The target was a lipoyl-binding domain-containing protein from Dellaglioa.

Target sequence: MKFNEISQLLDKIATMPFSHVEIKDGDIEIVVDQGQKNEEIVASTTEQSNVDEAIFVVKSPLVGLIHFDQSGAVGTQIIKKQVIAQIESMKLYNDIQSPVTGTVLEQLVDDGELVEFDQELFKIRIDG

Starting antibody Fv, numbered sequentially along each chain: VH: QVQLVQSGAEVKKPGASVKVSCKASGYDFTNSNVHWVRQAPGQGLEWIGKIIIIIIETHFNQKFEDRATLTVDRSTSTVYMELSSLRSEDTAVYYCAKSKAQRLLYWGQGTTVTVSS VL: DIQMTQSPSSLSASVGDRVTITCRTSGNIYLNLAWYQQKPGKAPKLLIYNAISLQDAVPSRFSGSGSGTDYTLTISSLQPEDFATYYCQHNYQLPWTFGGGTKVEIK

Structure prediction before any mutation:
Amino acid sequence: MKFNEISQLLDKIATMPFSHVEIKDGDIEIVVDQGQKNEEIVASTTEQSNVDEAIFVVKSPLVGLIHFDQSGAVGTQIIKKQVIAQIESMKLYNDIQSPVTGTVLEQLVDDGELVEFDQELFKIRIDG
Amino acid sequence: QVQLVQSGAEVKKPGASVKVSCKASGYDFTNSNVHWVRQAPGQGLEWIGKIIIIIIETHFNQKFEDRATLTVDRSTSTVYMELSSLRSEDTAVYYCAKSKAQRLLYWGQGTTVTVSS
Amino acid sequence: DIQMTQSPSSLSASVGDRVTITCRTSGNIYLNLAWYQQKPGKAPKLLIYNAISLQDAVPSRFSGSGSGTDYTLTISSLQPEDFATYYCQHNYQLPWTFGGGTKVEIK
């Protein structure tokens, strides 16, 4: 599933009456908490209990060396499709675009680190 | 368990060079960044530079760029910092540190370098 | 280069006091700020990263706050083991720079 498809899915989830949604698509895992207090299945979301509601975890789509863009720095406001990093693989640079509009909460790896497929790179708070 | 062990104290004369080692254990050394930070007596911390070990790429504070060299021996998991053309103001404790998610989490014990005429 | 101005340079406080240390930067660092504790003869120890996040195994009496160019480390109830010098540091861009330090003395 591409990052753009994830954003469309999140938009759809926002129109639904669920307070907590967890979706897995192979190498991508989406956990959304809409802040409603109905019944909770707090469950399997070990990494989130929560900071400020919906957090998107960006994972690497390939193996390579990560290069951070300034717009991917912690605390930066980012918009959907904004480039926040590049993965260098075989001397080719592959843009990592944010699939959501929000605020970067964490960079989970070092600049210049070799990252693996599916490795967690960023935590982004979704700003609606 | 991540551990960084540095070489022992050095006394040098002005104009000489010093080479400090930092031996790492307990983690994937090759896919890591090692930073060097110094602290003059009674003063604060000063970032010297870093090495991205997997590609052997170095970045330096401009203040040190002409005099500092970082090298690595992957077979012994050891990083070396060499500072040339020493002066009395280079007297300091020199630390290596491993970063994790861009923060200096694991530090060596420090190496005292004294430069005296 | 981003300059880090830390204040006060030293302070004395009693066990149980609330202590506040500030760090001002010459440009916006977007929460890319860490706080370190250093005791005499020891390497620095990371306390806070990303301005507000508590490093594992650090006591919860330590907290960070701030944004933009103004950041604060707070010790809510000072303990005898908190006698140390505290440094802020940014990791927003190279070179990384540290504040001048704040020495905390406990009576």

All structures and effects on binding described here were predicted by computation rather than measured.

## Candidate 1

VH N31R + VH I52Y + VL Y92F was strongly disfavored by the calculation. In the starting design, VH N31 rested against target L114 and hydrogen-bonded to its backbone, VH I52 lay on target G112, and VL Y92 hydrogen-bonded to target Q70. The candidate could not be placed reliably, so crowding by the larger VH residues and loss of the tyrosine hydroxyl were only possible explanations.

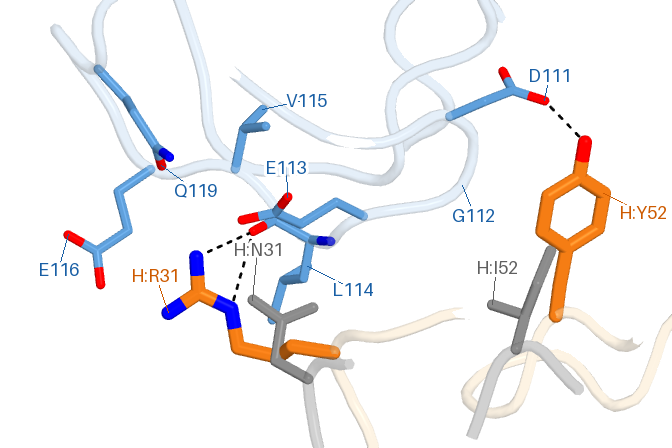
VH N31R and VH I52Y are shown near target G112 and L114, with old side chains gray, new ones orange and target residues blue. Only one of the repeated predictions is pictured each time, with dashes for its possible hydrogen bonds; only those that persist from model to model count as bonds in the text.

## Candidate 2

VH I56L + VH S99T + VL Y30N gave a predicted gain and became the parent sequence. Whereas VL Y30 had only grazed target V74, G75 and T76, the asparagine settled against G75 and hydrogen-bonded to its backbone, which glycine tends to leave accessible. VH T99 preserved the bond to target D110, and VH position 56 still had no stable contact. Packing was lost between VH Q102 and target D110, and between VL Y92 and target A73. The new backbone bond may have helped, although no replacement was tested alone.

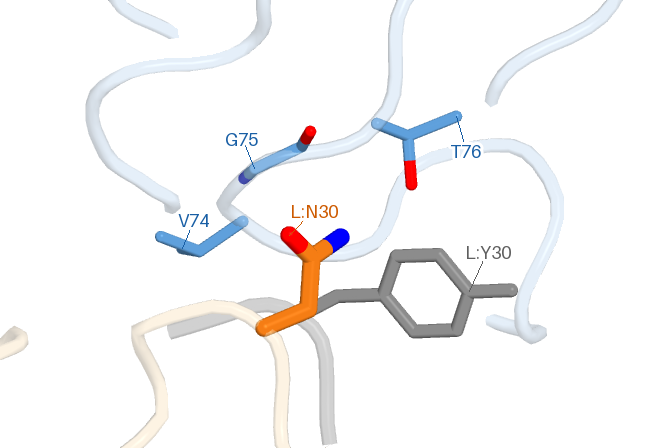
VL Y30N is shown beside target V74, G75 and T76.

## Candidate 3

Predicted binding was much weaker with VH T99K + VL N30L, and no dependable binding geometry emerged. Leucine could not reproduce the side-chain bond from VL N30 to target G75. Lysine complemented target D110 in charge, but may have been too long for a position where serine and threonine had both reached that residue.

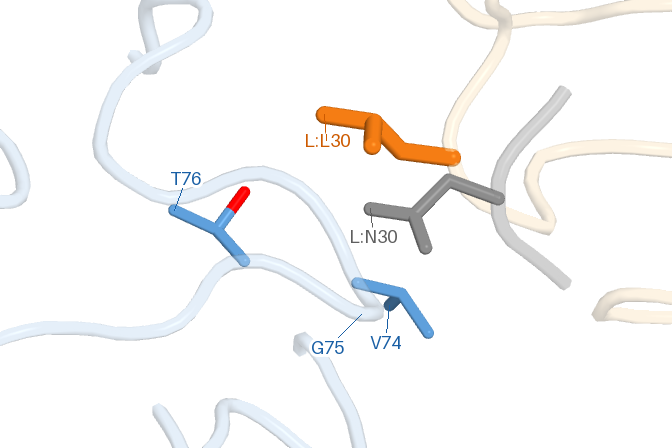
VL N30L is shown with target V74, G75 and T76.

## Candidate 4

VL L31F + VL N50L produced a large predicted loss. The binder shifted on the target: VL position 31 lost its marginal contact with target V74, and VL position 50 packed against target E106 instead of V74. Hydrogen bonds from the VH A101 backbone to target D110 and from VL Y92 to target Q70 also disappeared, suggesting that changes near V74 could unsettle the wider interface.

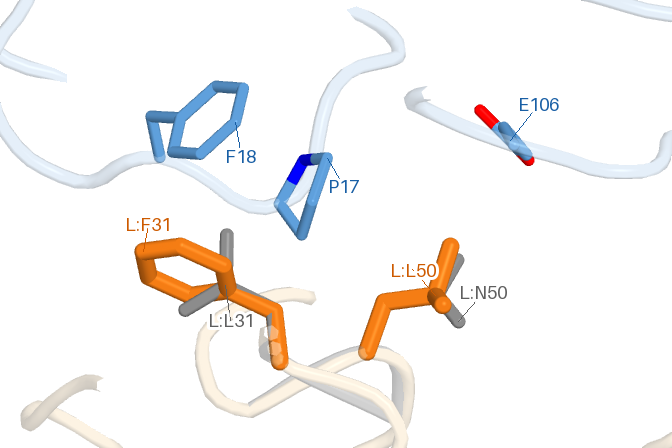
VL N50L and VL L31F are shown with target P17, F18 and E106, with the old binder superimposed on the new pose.

## Candidate 5

VH A101S + VL Y92F was predicted to be deleterious. VH S101 retained the alanine's contacts and added a hydrogen bond to the backbone of target L108. VL F92, however, lost the tyrosine's hydrogen bonds to target Q70 and most of its packing there. The hydroxyl may have held the ring against Q70, with its removal outweighing any benefit from the serine.

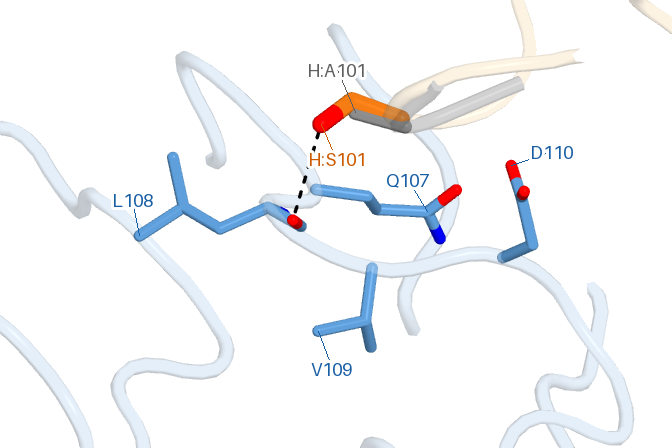
VH A101S is shown alongside target Q107 through D110.

## Candidate 6

VH T99S + VL I52Y was predicted to be neutral, and the parent sequence was retained. Serine, like threonine, hydrogen-bonded to target D110, while neither residue at VL position 52 engaged the target consistently. Unless the replacements offset each other, the threonine methyl group contributed little.

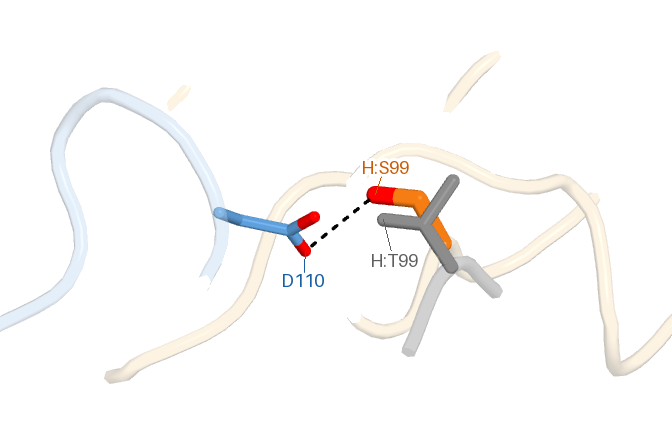
VH T99S is shown next to target D110.

## Candidate 7

The calculation strongly disfavored VH T99V + VL N50D and yielded no reliable complex. Valine resembles threonine in shape but lacks the hydroxyl that had bonded to target D110. VL N50 had packed against target V74, and aspartate would put a negative charge near both that nonpolar residue and the acidic target E106. Either change could have caused the loss.

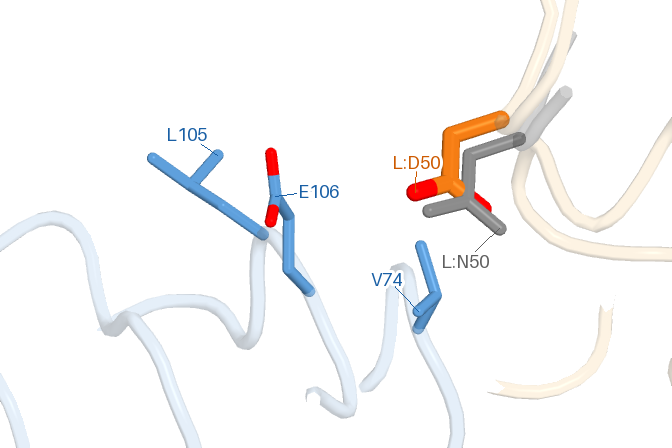
VL N50D is shown with target V74, L105 and E106.

## Candidate 8

A large predicted loss followed VH Q102F + VL N32D + VL Y49R, and the binder's placement became uncertain. The replacements removed the amides that had bonded VH Q102 to target Q107 and VL N32 to the backbone of target V74. Neither phenylalanine nor charged aspartate can donate a side-chain hydrogen bond, which offered one explanation. The framework residue VL Y49 had only brushed target E106.

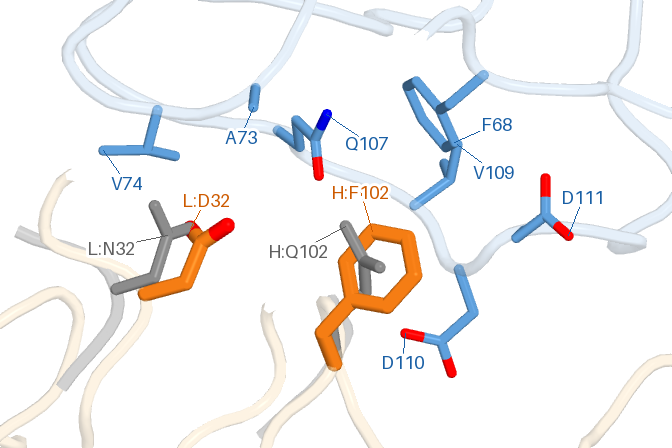
VH Q102F and VL N32D are shown among target F68, V74, Q107 and D110.

## Candidate 9

VL S53N + VL Q93Y was predicted to be beneficial, and both replacements entered the parent sequence. Neither position had been in consistent contact before; now VL N53 lightly touched target E106, and VL Y93 just reached target Q70. The neighboring VL Y92 also regained its packing against target A73. Better seating of that ring may have contributed, but could not be assigned to either replacement.

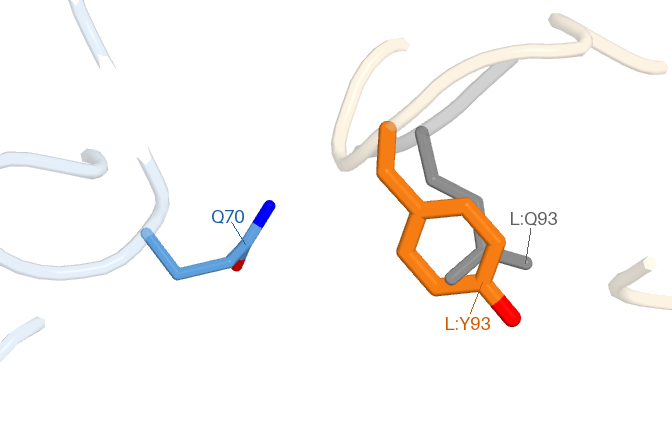
VL Q93Y is shown near target Q70.

## Candidate 10

With VH Q102A + VL N30I, predicted binding was far weaker. VH A102 kept the main-chain bond to target D110 but lost the glutamine's bond to target Q107. VL I30 still lay against target G75 without bonding to its backbone. Packing and main-chain contact thus appeared insufficient to replace the amide at one or both positions.

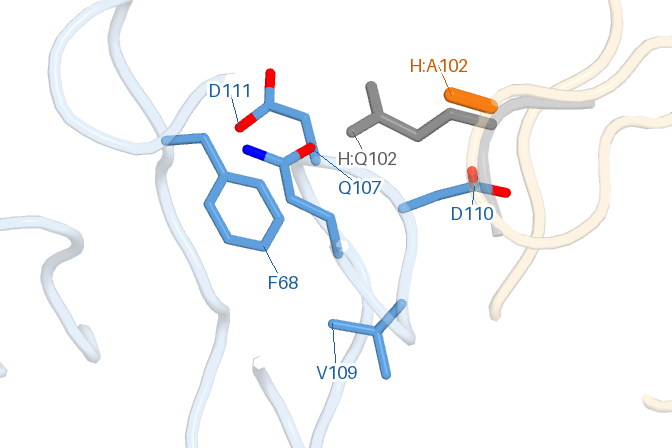
VH Q102A is shown with target F68, Q107 and D110.

## Candidate 11

VL N32I + VL Y92D was predicted to be highly deleterious. The new contacts could not be established, but isoleucine had no polar side-chain group to maintain the bond to the backbone of target V74. Aspartate was probably too short to substitute for VL Y92, which had spanned target Q70 and A73 while hydrogen-bonding to Q70.

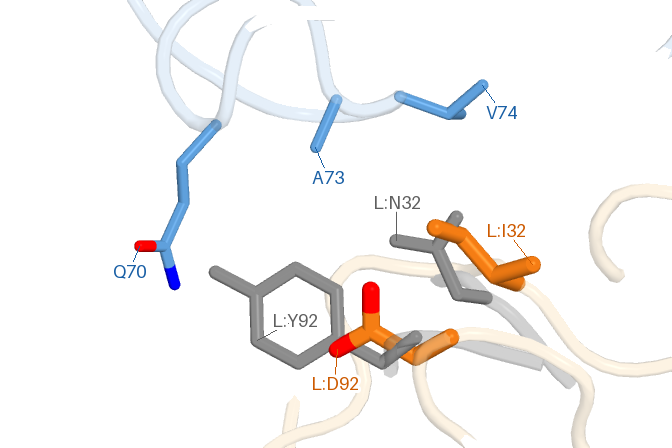
VL Y92D and VL N32I are shown beside target Q70, A73 and V74.

## Candidate 12

VH I54F + VH K100S + VH A101I was strongly disfavored, with no well-defined complex. In the parent sequence, VH I54 contacted target L65 and L114, VH K100 skimmed target D110, and VH A101 sat against target L108 with its backbone bonded to D110. Added bulk at VH position 54 or 101 may have prevented this close approach.

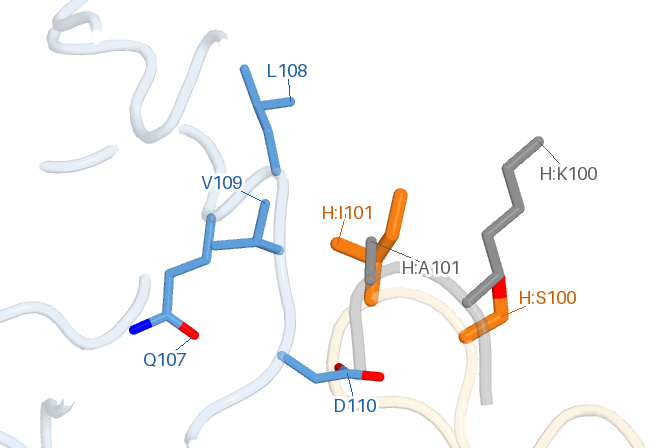
VH A101I and VH K100S are shown along target Q107 through D110.

## Candidate 13

VH I54V + VL Y93N weakened predicted binding. The shorter VH V54 still reached target L65 but no longer packed against target L114. VL N93 lost the light contact with target Q70, and VL Y92 ceased to pack against target Q70 and A73. As in candidate 9, this was consistent with VL Y93 supporting its neighbor, although the reduced hydrophobic contact in VH could also have explained the loss.

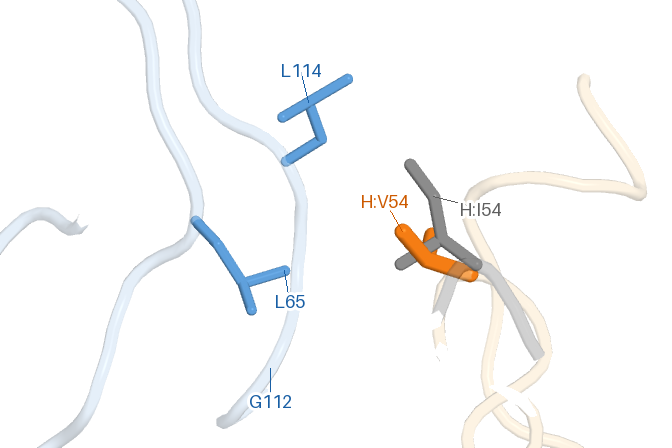
VH I54V is shown with target L65, G112 and L114.

## Candidate 14

VL N30L + VL N32L led to a large predicted loss and left the binding mode unresolved. The asparagines had hydrogen-bonded to the target backbone at G75 and V74, respectively. Because leucine is roughly similar in size but nonpolar, the result suggested that this stretch of backbone needed polar partners.

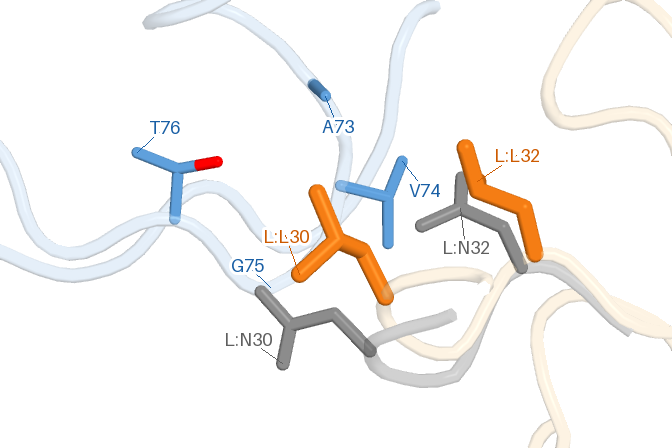
VL N30L and VL N32L are shown beside target A73 through T76.

## Candidate 15

VH I53V + VH I55T was favored by the calculation and carried forward. VH position 53 had no persistent target contact before or after, and VH T55 touched target L65 as lightly as the isoleucine had. Both replacements trimmed an isoleucine-rich stretch of CDR-H2, but the contacts did not explain the gain.

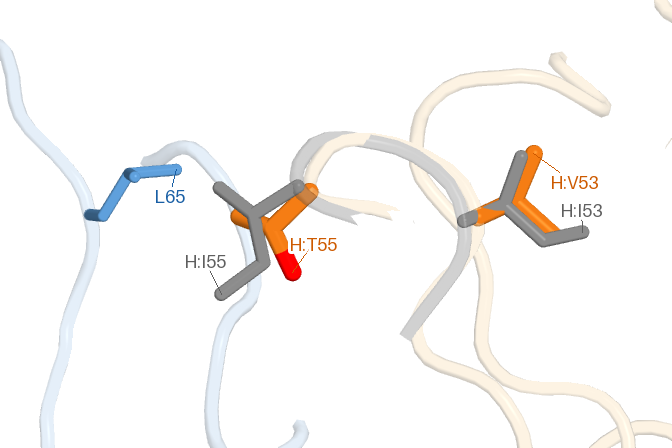
VH I55T and VH I53V are shown with target L65.

## Candidate 16

Predicted binding fell sharply with VH N31S + VH I54V + VL N32I, and no trustworthy arrangement was obtained. VH N31 and VH I54 had both contacted target L114, so shortening them may have loosened that patch. VL I32 could not supply the side-chain bond to the backbone of target V74, a deficit shared with candidates 11 and 14.

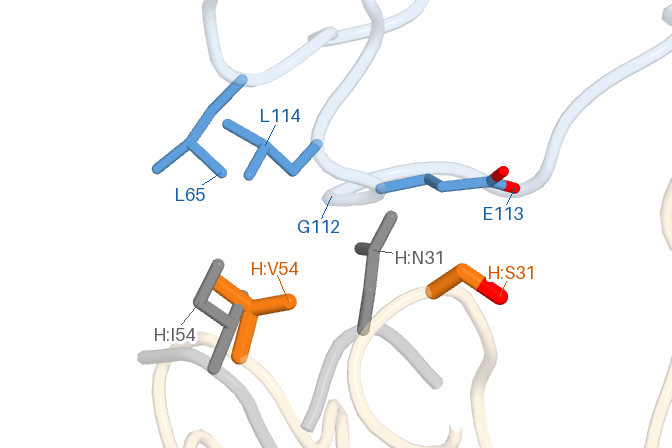
VH I54V and VH N31S are shown near target L65, G112, E113 and L114.

## Final design and predicted preferences

The best design was candidate 15, which carried VH I53V + I55T + I56L + S99T and VL Y30N + S53N + Q93Y. Its predicted binding was much stronger than that of the starting design, and its interface was modelled with moderate confidence.

Final sequence: VH: QVQLVQSGAEVKKPGASVKVSCKASGYDFTNSNVHWVRQAPGQGLEWIGKIIVITLETHFNQKFEDRATLTVDRSTSTVYMELSSLRSEDTAVYYCAKTKAQRLLYWGQGTTVTVSS VL: DIQMTQSPSSLSASVGDRVTITCRTSGNINLNLAWYQQKPGKAPKLLIYNAINLQDAVPSRFSGSGSGTDYTLTISSLQPEDFATYYCQHNYYLPWTFGGGTKVEIK

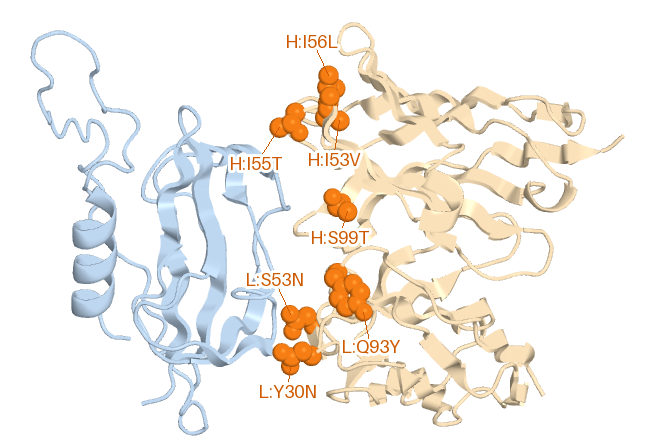
The whole final complex is shown with the target pale blue, the binder pale orange and side chains that differ from the start as orange spheres.

Because replacements were always combined, preferences at individual positions remained inferences. The predictions chiefly favored short polar side chains facing the target backbone: VH N31 at L114, VL N30 at G75 and VL N32 at V74. VH N33 bonded similarly to target D111 but was never varied. In CDR-H3, they favored serine or threonine at VH position 99 for target D110, the small VH A101 against target L108, and the amide of VH Q102 for target Q107. The backbones of VH A101 and Q102 also bonded to target D110.

Packing was best served by the aliphatic VH I52 on target G112 and VH I54 across target L65 and L114, the uncharged VL N50 against target V74, and the ring and hydroxyl of VL Y92 at target Q70 and A73, possibly supported by VL Y93. The calculation disfavored combinations that removed hydrogen-bonding amides or hydroxyls, put much larger residues at the close VH contacts, or introduced aspartate at VL position 32, 50 or 92. Predicted gains came when the existing hydrogen bonds were preserved and positions with little or no target contact were adjusted.